The target is a hemerythrin-like domain-containing protein from Oceanospirillaceae.

Target sequence: MPLLDLSAVPHVALSFMNDDHATATELANQLHAEIALAQDTNNTAKITELLTELYQHNVEHFAREELQMVDAAFPPYDCHKGEHERVLAQMQDVLSTWQKEHDLSQLSHYLSDVMIPWFIQHINTMDTVTAMFISRQQR

Starting minibinder sequence: MKVKRVLINFFYDSNDRVAHVLVDFFDEDGEFLGTIALSEEAIEKINKYYSLPPPDFKVRSIIFDAGVEVEESEGRVIR

Here is the predicted structure of the unmutated complex.
């Protein structure tokens, strides 16, 4: 059972953003499934691998968006980038804590109650406005 | 240019103050017509004279339907 149905992820006006959002969703769902399996086995290595991969994907995805915002002279760049910086710092803390404690419940809570709600709302708000602005510049 | 719908997006900084306002214009077919960014002076007045509820996710959006001709100009403070 997936953490987030891909059909529930909002679409924006730029295809690379939609592709990156889909990849993040798939990684989050794989991580969710591995957390469920680890409840019985205490096999933490795959979880660490997936969480690290999701973090790195977000670094690269946010960098792609930020480059496009700079190129388009998007006026709220500082606000949008600021949210990216906050989320990456939060995720770094989550990864560090996971590596020390291997607390499955805490990681599961982060995904379902922190990351996913932010992800959907960020796409619906900042990403939607950003993608619309940038897509107009590319015409 | 015939505007049917206006979308106003308020972007907030880390102190929950308005840092940018973008006004997007759409025609009757939903086609994007353009964007105006409000001046720093207008944003200062918004922060000074309007108390808004805390924003969710650092953006607040207002949508309204309009049936007006729109000229290229500075935006207006929303009351």
């Amino acid at each position: 059972m997936p953490l987030l149905d891909l059909s529930a992820v909002p679409h924006v006006a730029l295809s690379f953003m939609n592709d990156d959002h889909a990849t993040a969703t798939e990684l989050a769902n794989q991580l969710h499934a591995e957390i469920a399996l680890a409840q019985d086995t205490n096999n933490t290595a795959k979880i660490t691998e997936l969480l690290t991969e999701l973090y790195q994907h977000n670094v690269e995805h946010f960098a792609r968006e930020e480059l496009q915002m700079v190129d388009a002279a998007f006026p709220p760049y500082d606000c949008h980038k600021g949210e990216h910086e906050r989320v990456l710092a939060q995720m770094q803390d989550v990864l560090s804590t996971w590596q020390k404690e291997h607390d499955l419940s805490q990681l599961s809570h982060y995904l379902s109650d922190v990351m996913i709600p932010w992800f959907i709302q960020h796409i619906n708000t900042m990403d939607t406005v950003t993608a619309m602005f940038i897509s107009r510049q590319q015409r | 240019m015939k505007v049917k719908r206006v979308l106003i997006n308020f972007f907030y900084d880390s102190n929950d103050r308005v840092a940018h306002v973008l006004v997007d214009f759409f025609d009757e077919d939903g086609e994007f017509l353009g964007t105006i960014a409000l001046s720093e002076e207008a944003i200062e007045k918004i922060n000074k004279y309007y108390s808004l509820p805390p924003p969710d996710f650092k953006v607040r959006s207002i949508i309204f339907d309009a049936g007006v001709e729109v000229e290229e100009s500075e935006g207006r403070v929303i009351r």

All structures and binding outcomes here are computed predictions, not measurements.

The first mutant changes the binder's T to V at position 35, on strand 3, and F to D at position 57, in a loop. T35 has no steady contact, while F57 rests on target W118 and Q121. Predicted engagement of the target stays about the same, so the starting design remains the reference. V35 reaches target F133, and D57 keeps Q121 while trading W118 for a hydrogen bond to T125. The new contacts may offset the lost ring.

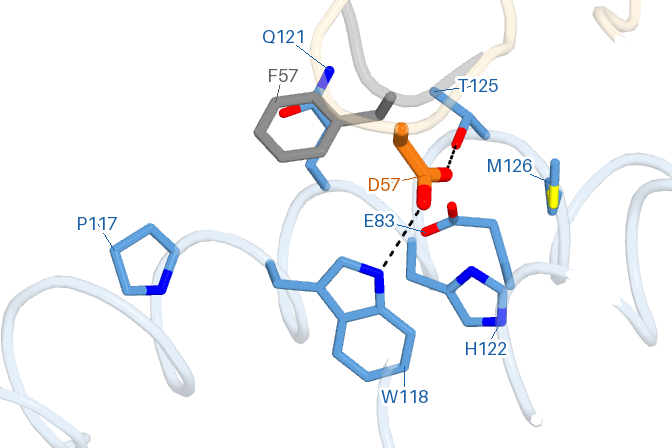
F to D at position 57 near target W118, Q121 and T125, with the old side chain gray, the new one orange and target residues blue. Only one of the repeated predictions is pictured each time, with dashes for its possible hydrogen bonds; a bond that most other predictions lack is treated as absent in the text.

Next come L to F at position 22 and L to A at position 33. L22, on strand 2, lies against target F74, P75 and P76; L33 has no steady partner. With this pair, the modelled association seems to deteriorate sharply. No reliable pose emerges, perhaps because a rigid ring fits poorly beside the prolines.

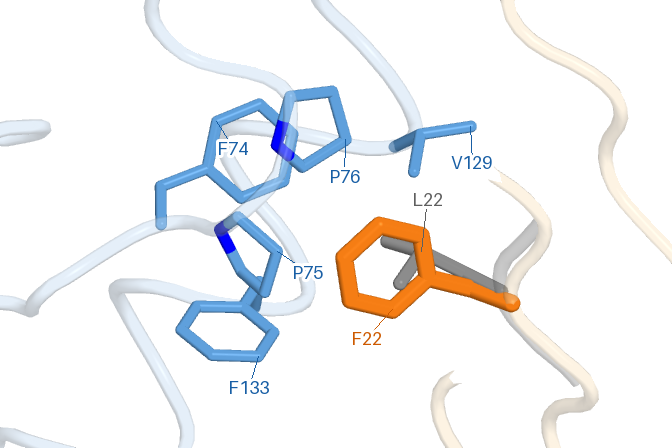
L to F at position 22, overlaid on the reference pose by target F74, P75 and P76.

This mutant combines N to V at position 9, A to S at 19 and H to S at 20. N9 touches target V129, A19 grazes C79, and H20 covers P75 and P76 while hydrogen bonding to D78 and the P75 backbone. Binding is computed to be weaker. The binder cannot be placed with confidence. Serine is probably too short to bridge as histidine does, though the other substitutions may contribute.

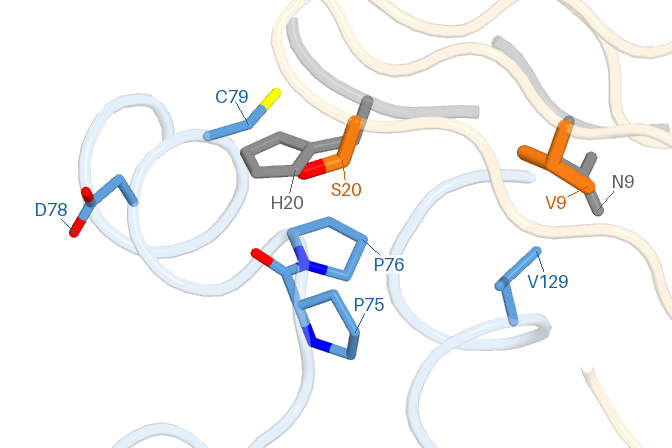
H to S at position 20 and N to V at 9, with target P75, P76, D78 and V129.

F to L at position 11 is paired with V to S at 59. From strand 1, F11 contacts target F74, P76, C79, M126 and V129; from strand 4, V59 meets T125 and M126. The predicted binding call is a large loss. There is no dependable pose, but both substitutions remove nonpolar surface, plausibly leaving this hydrophobic patch poorly covered.

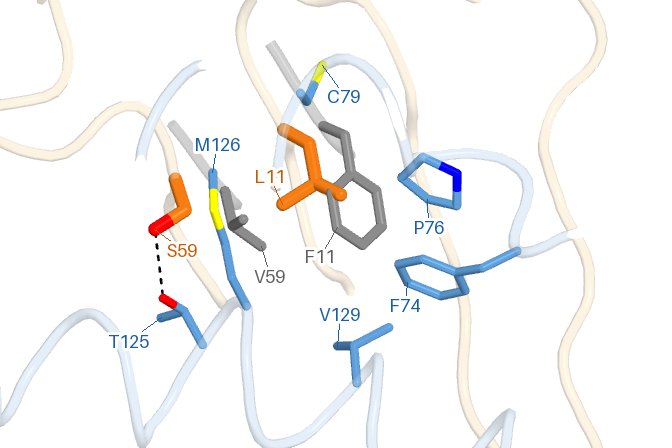
F to L at position 11 and V to S at 59, with target F74, T125, M126 and V129.

Now we take D to I at position 13, D to F at 24 and L to Y at 33. D13 brushes target C79, D24 brushes M132, and L33 makes no lasting contact. Following these substitutions, the target is expected to be bound about as well as by the reference, which stays. F24 settles on target V129 and M132, while I13 and Y33 add nothing. Binder K58 leaves target E83, possibly cancelling the extra packing.

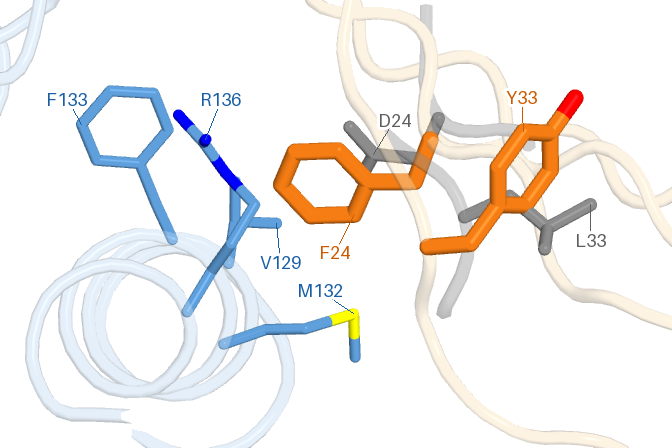
D to F at position 24 and L to Y at 33, with target V129, M132 and R136.

H to A at position 20 comes with E to D at 71. H20 holds target P75, P76 and D78, whereas the binder's loop residue E71 has no steady contact. Modelling suggests that the binder gains affinity, and this mutant becomes the reference. A20 keeps only target P76, and binder A37 now meets target P75. The contacts do not readily explain a gain despite lost hydrogen bonds, and neither substitution can be credited alone.

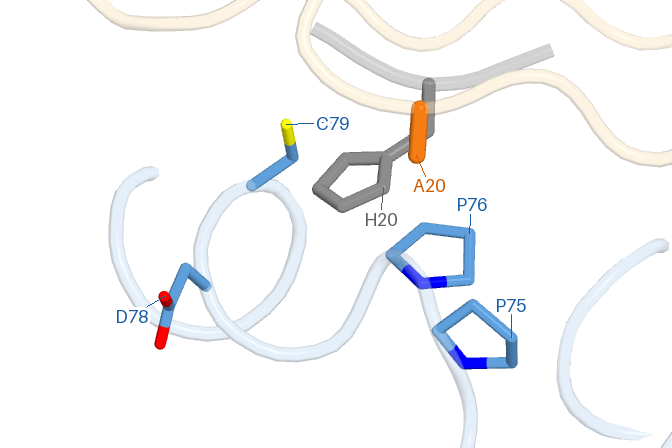
H to A at position 20, with target P75, P76 and D78.

On that background come L to K at position 7 and F to P at 57. L7 has no stable partner; F57 leans on target W118 and Q121. Predicted engagement wanes. The pose shifts, with K7 skimming target T128 and V129 and P57 meeting Q121 and T125. Binder F32 and T35 gain packing, but D24 loses the salt bridge it makes to target R136 in the reference, and binder K58 and V59 lose target M126 and T125, respectively. Proline may be reshaping the loop.

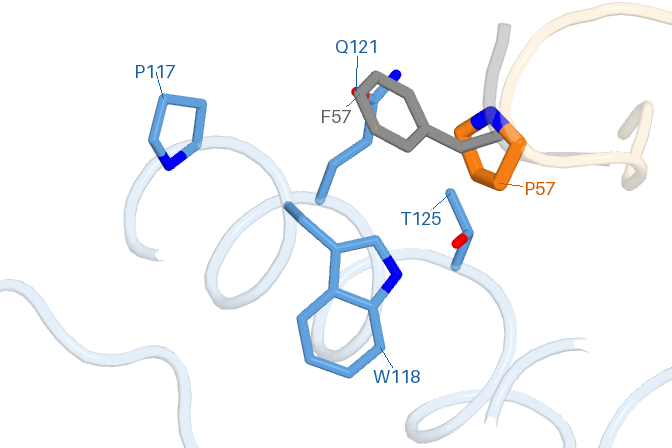
F to P at position 57, with target W118, Q121 and T125.

The next mutant has A to H at position 20 and F to L at 25, both on strand 2. A20 touches target P76, and F25 makes no steady contact. With these, the modelled association seems to improve, giving a new reference. H20 again covers the target prolines and hydrogen bonds to D78 and the P75 backbone. That looks favorable, yet this design differs from the start only by L25 and D71, so those two presumably contribute indirectly, singly or together.

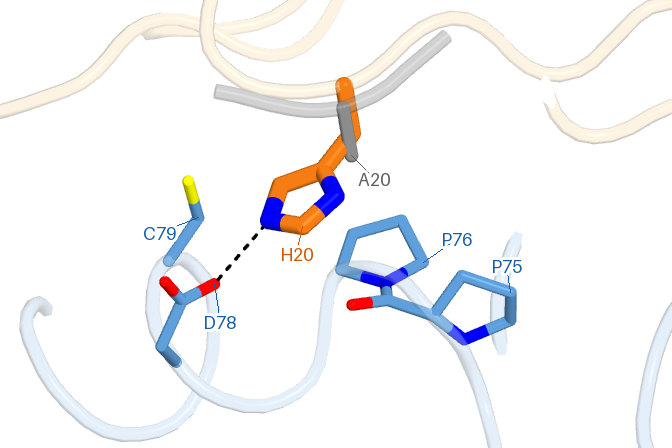
A to H at position 20, with target P75, P76 and D78.

F to H at position 11 is tried with F to S at 57. Here F11 sits among target F74, P76, C79 and V129, and F57 touches Q121. The computed result is far weaker binding. No pose is trustworthy; a polar imidazole is probably a poor match for the patch around F11, although S57 may share the blame.

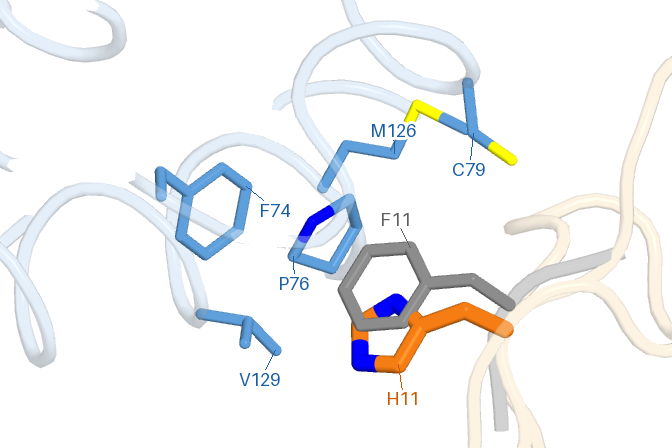
F to H at position 11, overlaid on the reference pose by target F74, P76, C79 and V129.

Another mutant carries D to Y at position 24, F to R at 32 and R to Q at 79. D24 forms the salt bridge with target R136, F32 lies against that same arginine, and binder R79 grazes target Q137. The predicted call is a heavy loss of binding. The placement is uncertain, but removing an acid and adding a positive charge near target R136 could turn attraction into repulsion.

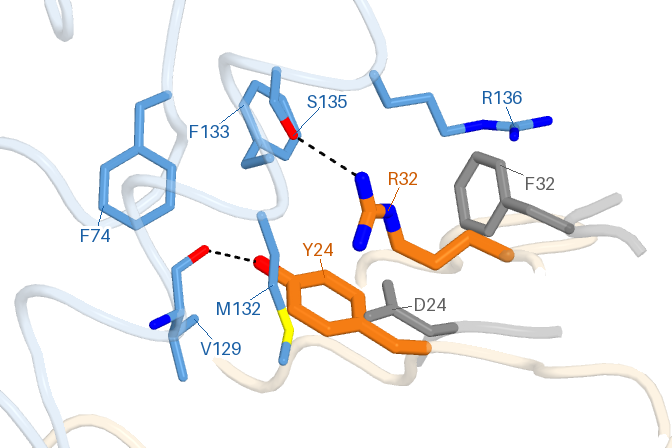
F to R at position 32 and D to Y at 24, with target M132, F133 and R136.

Then come L to A at position 22, F to L at 57 and R to K at 76. L22 covers target P75 and P76, F57 meets Q121, and binder R76 just reaches target P75. Following these changes, the target is expected to be bound far worse than by the reference. No convincing pose results. Alanine may leave a gap over the prolines, though its effect is not isolated.

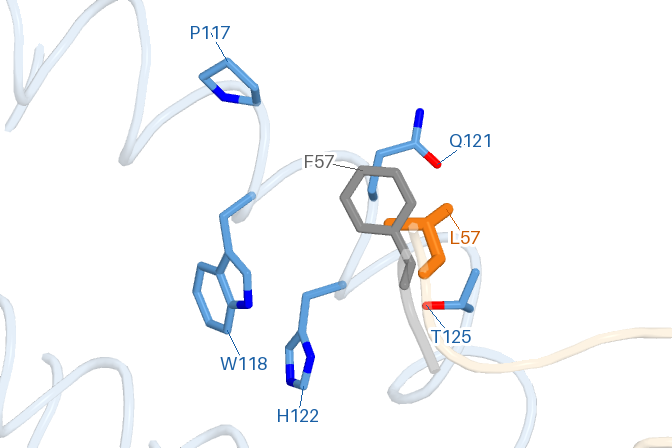
F to L at position 57, overlaid on the reference pose by target W118, Q121 and T125.

L to M at position 22 joins F to Y at 32 and R to M at 79. The old residues touch the target's prolines, R136 and, lightly, Q137, respectively. Modelling suggests a large loss of affinity. M22 adds target F133, Y32 keeps R136, and M79 has no steady contact. Binder F26 gains target M132, but the D24 salt bridge goes and binder I78 leaves target P75 and F133. Position 22 may need leucine's particular shape more than hydrophobicity alone.

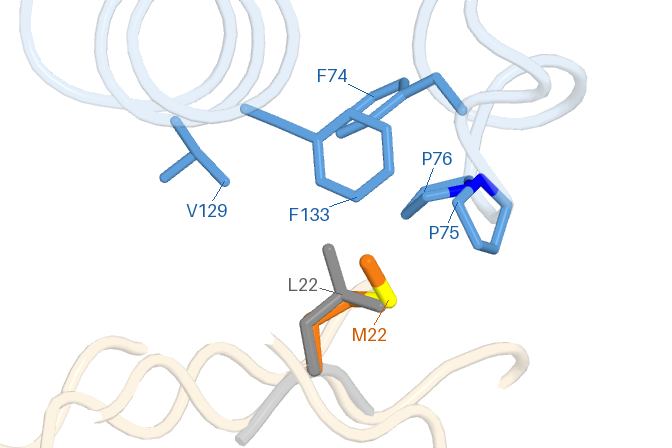
L to M at position 22, with target P75, P76 and F133.

Here we have F to L at position 11, H to N at 20 and V to L at 59. F11 occupies the patch around target F74, H20 holds the prolines and D78, and V59 contacts T125 and M126. Predicted engagement falls steeply. The binder adopts a different pose, where L11 only brushes target C79, L59 brushes Q121 and N20 has no stable partner. Even modest changes, made together, seem to spoil the fit.

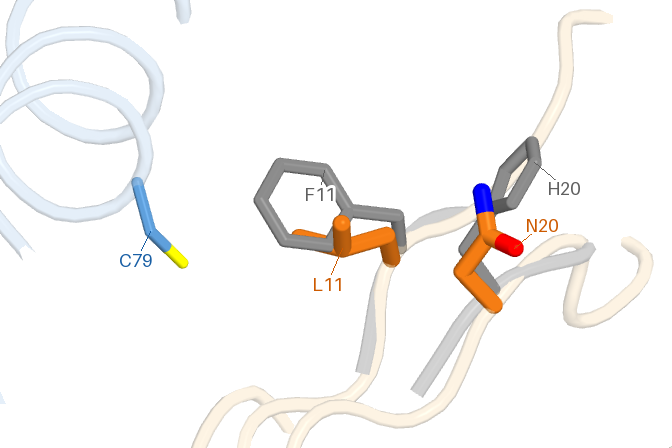
F to L at position 11 and H to N at 20 near target C79, with the old binder overlaid on the new pose.

D to E at position 13 accompanies H to S at 20 and F to M at 32. D13 grazes target C79, H20 hydrogen bonds to P75 and D78, and F32 rests on R136. With these, the modelled association seems to deteriorate badly. E13 still grazes target C79, S20 retains only P76, and M32 adds M132. Binder F26 and L33 gain contacts, but F11, D24 and K58 lose target F74, R136 and M126, respectively. Since alanine was tolerated at 20, these wider losses may matter more than histidine's hydrogen bonds.

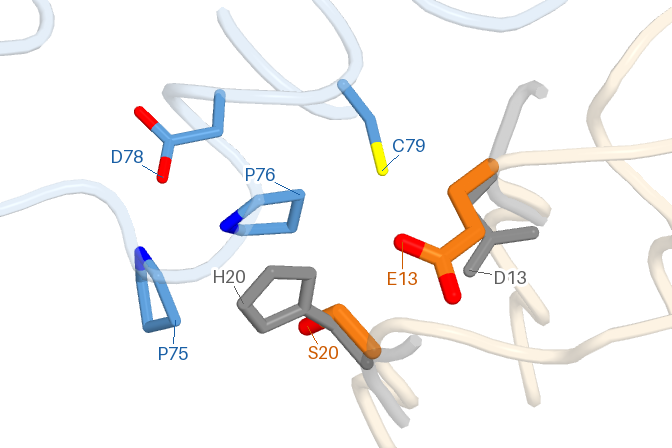
H to S at position 20 and D to E at 13, with target P75, P76, D78 and C79.

The next set is A to Y at position 19, D to E at 24 and K to Y at 58. A19 skims target C79, D24 pairs with R136, and K58 lies along M126. Computed binding is much weaker. Without a reliable pose the cause is unclear: the tyrosines may crowd the interface, or the longer acid may misplace its charge.

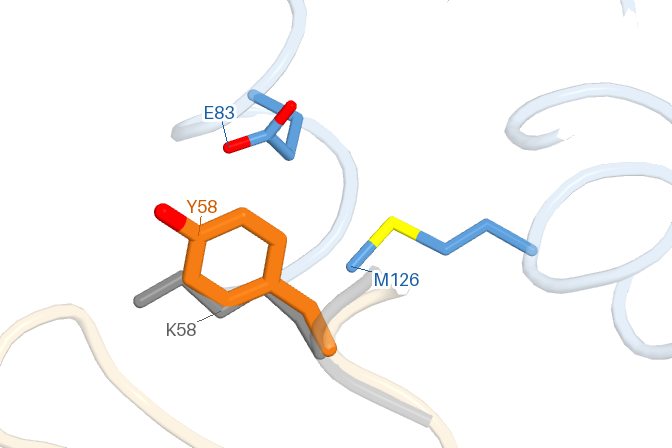
K to Y at position 58, overlaid on the reference pose by target E83 and M126.

L to Y at position 7 is combined with H to Y at 20. L7 has no steady contact, while H20 engages target P75, P76 and D78. The predicted binding call is a large loss. Y7 finds no partner. Y20 covers the target prolines and C79 and bonds to D78, but lacks the P75 backbone bond. Binder D24 and I78 also lose target R136 and P75, suggesting that the longer ring may disturb the seating.

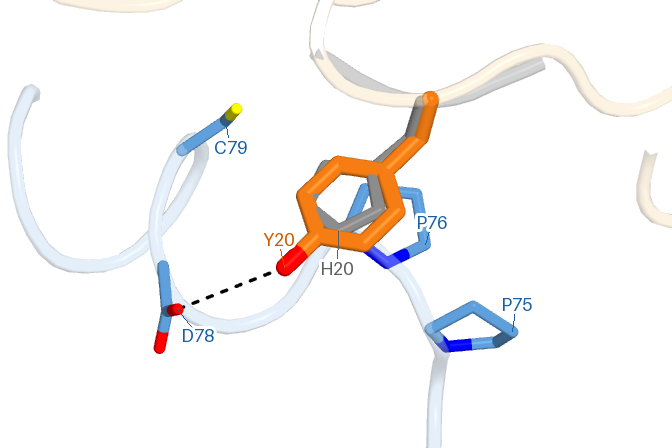
H to Y at position 20, with target P75, P76, D78 and C79.

Now come N to G at position 15, A to D at 37 and G to Y at 75. A37, on strand 3, lightly touches target P75; the binder's loop residues N15 and G75 have no steady contacts. Following these substitutions, the target is expected to be bound better, and all three pass into the reference. D37 sits against target P75 as binder I78 leaves it, while G15 and Y75 remain without partners. Closer packing or altered loop preferences could be responsible; this mutant cannot separate them.

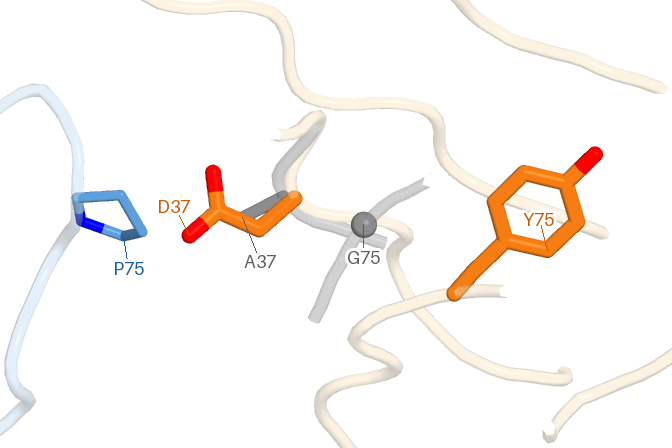
A to D at position 37 and G to Y at 75, with target P75.

F to Y at position 11 is paired with F to W at 57. F11 contacts target F74, P76, C79 and V129, and F57 touches Q121. Modelling suggests that the binder loses a great deal of affinity. W57 adds target W118, but Y11 loses F74, which binder L22 picks up. Binder R79 also loses a backbone hydrogen bond to target Q137. The tyrosine hydroxyl may be costly to bury in a nonpolar site.

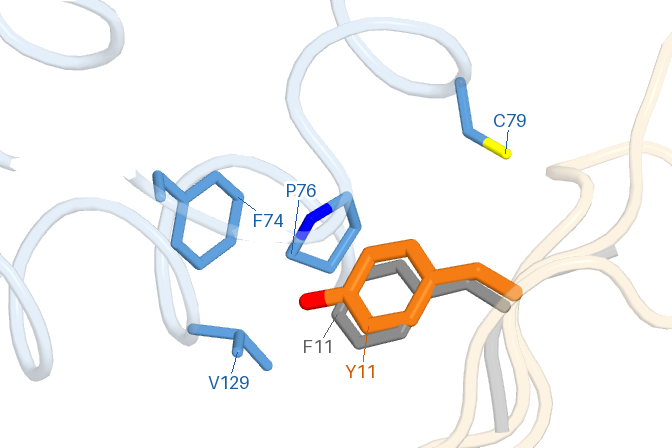
F to Y at position 11, with target F74, P76, C79 and V129.

F to I at position 11 comes with K to R at 58. F11 fills the same patch, and K58 lies against target E83 and M126. Predicted engagement wanes. R58 makes a salt bridge to target E83, but I11 keeps only P76 and C79. Binder H20 loses its packing against target D78, and binder R79 its bond to Q137. The new charge pair apparently cannot make up for the missing ring.

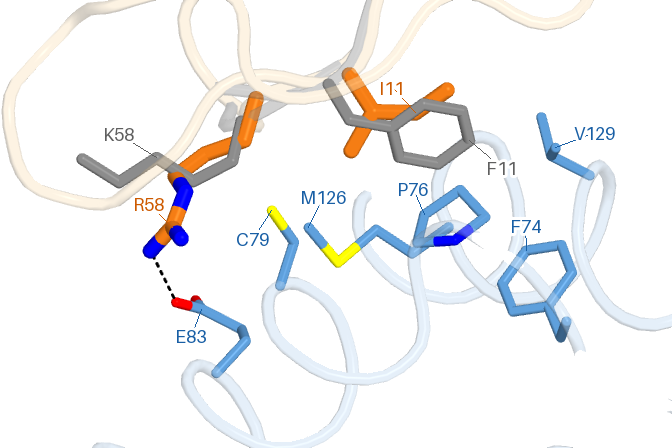
F to I at position 11 and K to R at 58, with target F74, P76, C79, E83 and V129.

The best design carries N to G at position 15, F to L at 25, A to D at 37, E to D at 71 and G to Y at 75. It is predicted to bind far better than the start, with a confidently modelled interface.

Its sequence: MKVKRVLINFFYDSGDRVAHVLVDLFDEDGEFLGTIDLSEEAIEKINKYYSLPPPDFKVRSIIFDAGVEVDESEYRVIR

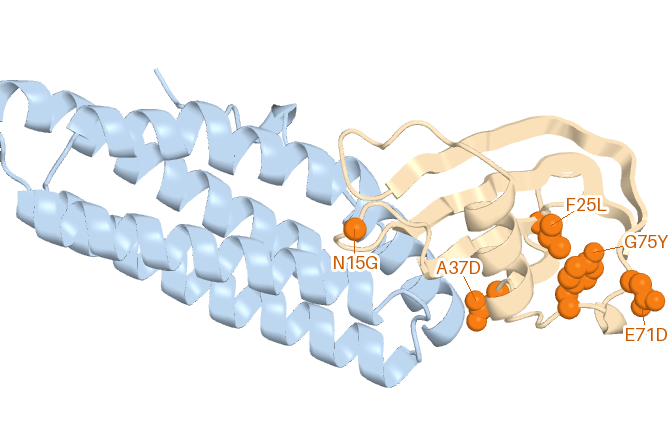
The whole final complex, with the target pale blue, the binder pale orange and side chains that differ from the start as orange spheres.

The predictions favor a binder that closely covers the target's F74, P75 and P76 loop and the neighboring helices. At the center, they prefer phenylalanine at binder position 11, against target F74, P76, C79 and V129, and leucine at 22, over the prolines. Every mutant changing either fares worse, though always with other substitutions present. Histidine at 20 suits target D78 and the P75 backbone; alanine is tolerated there, whereas mutants with serine, asparagine or tyrosine do poorly.

Around that center, the favored design sets binder D24 and F32 against target R136, V59 against T125 and M126, and K58 along E83 and M126. Binder N9, D37, F57, I78 and R79 complete the rim on target V129, P75, Q121, F133 and Q137, respectively, although the ring at 57 appears replaceable. The predictions argue against smaller or more polar residues at 11, reshaping 22 and, more tentatively, breaking the salt bridge to target R136 or placing positive charge beside it. They favor keeping the central side chains and varying the rim and positions outside the interface.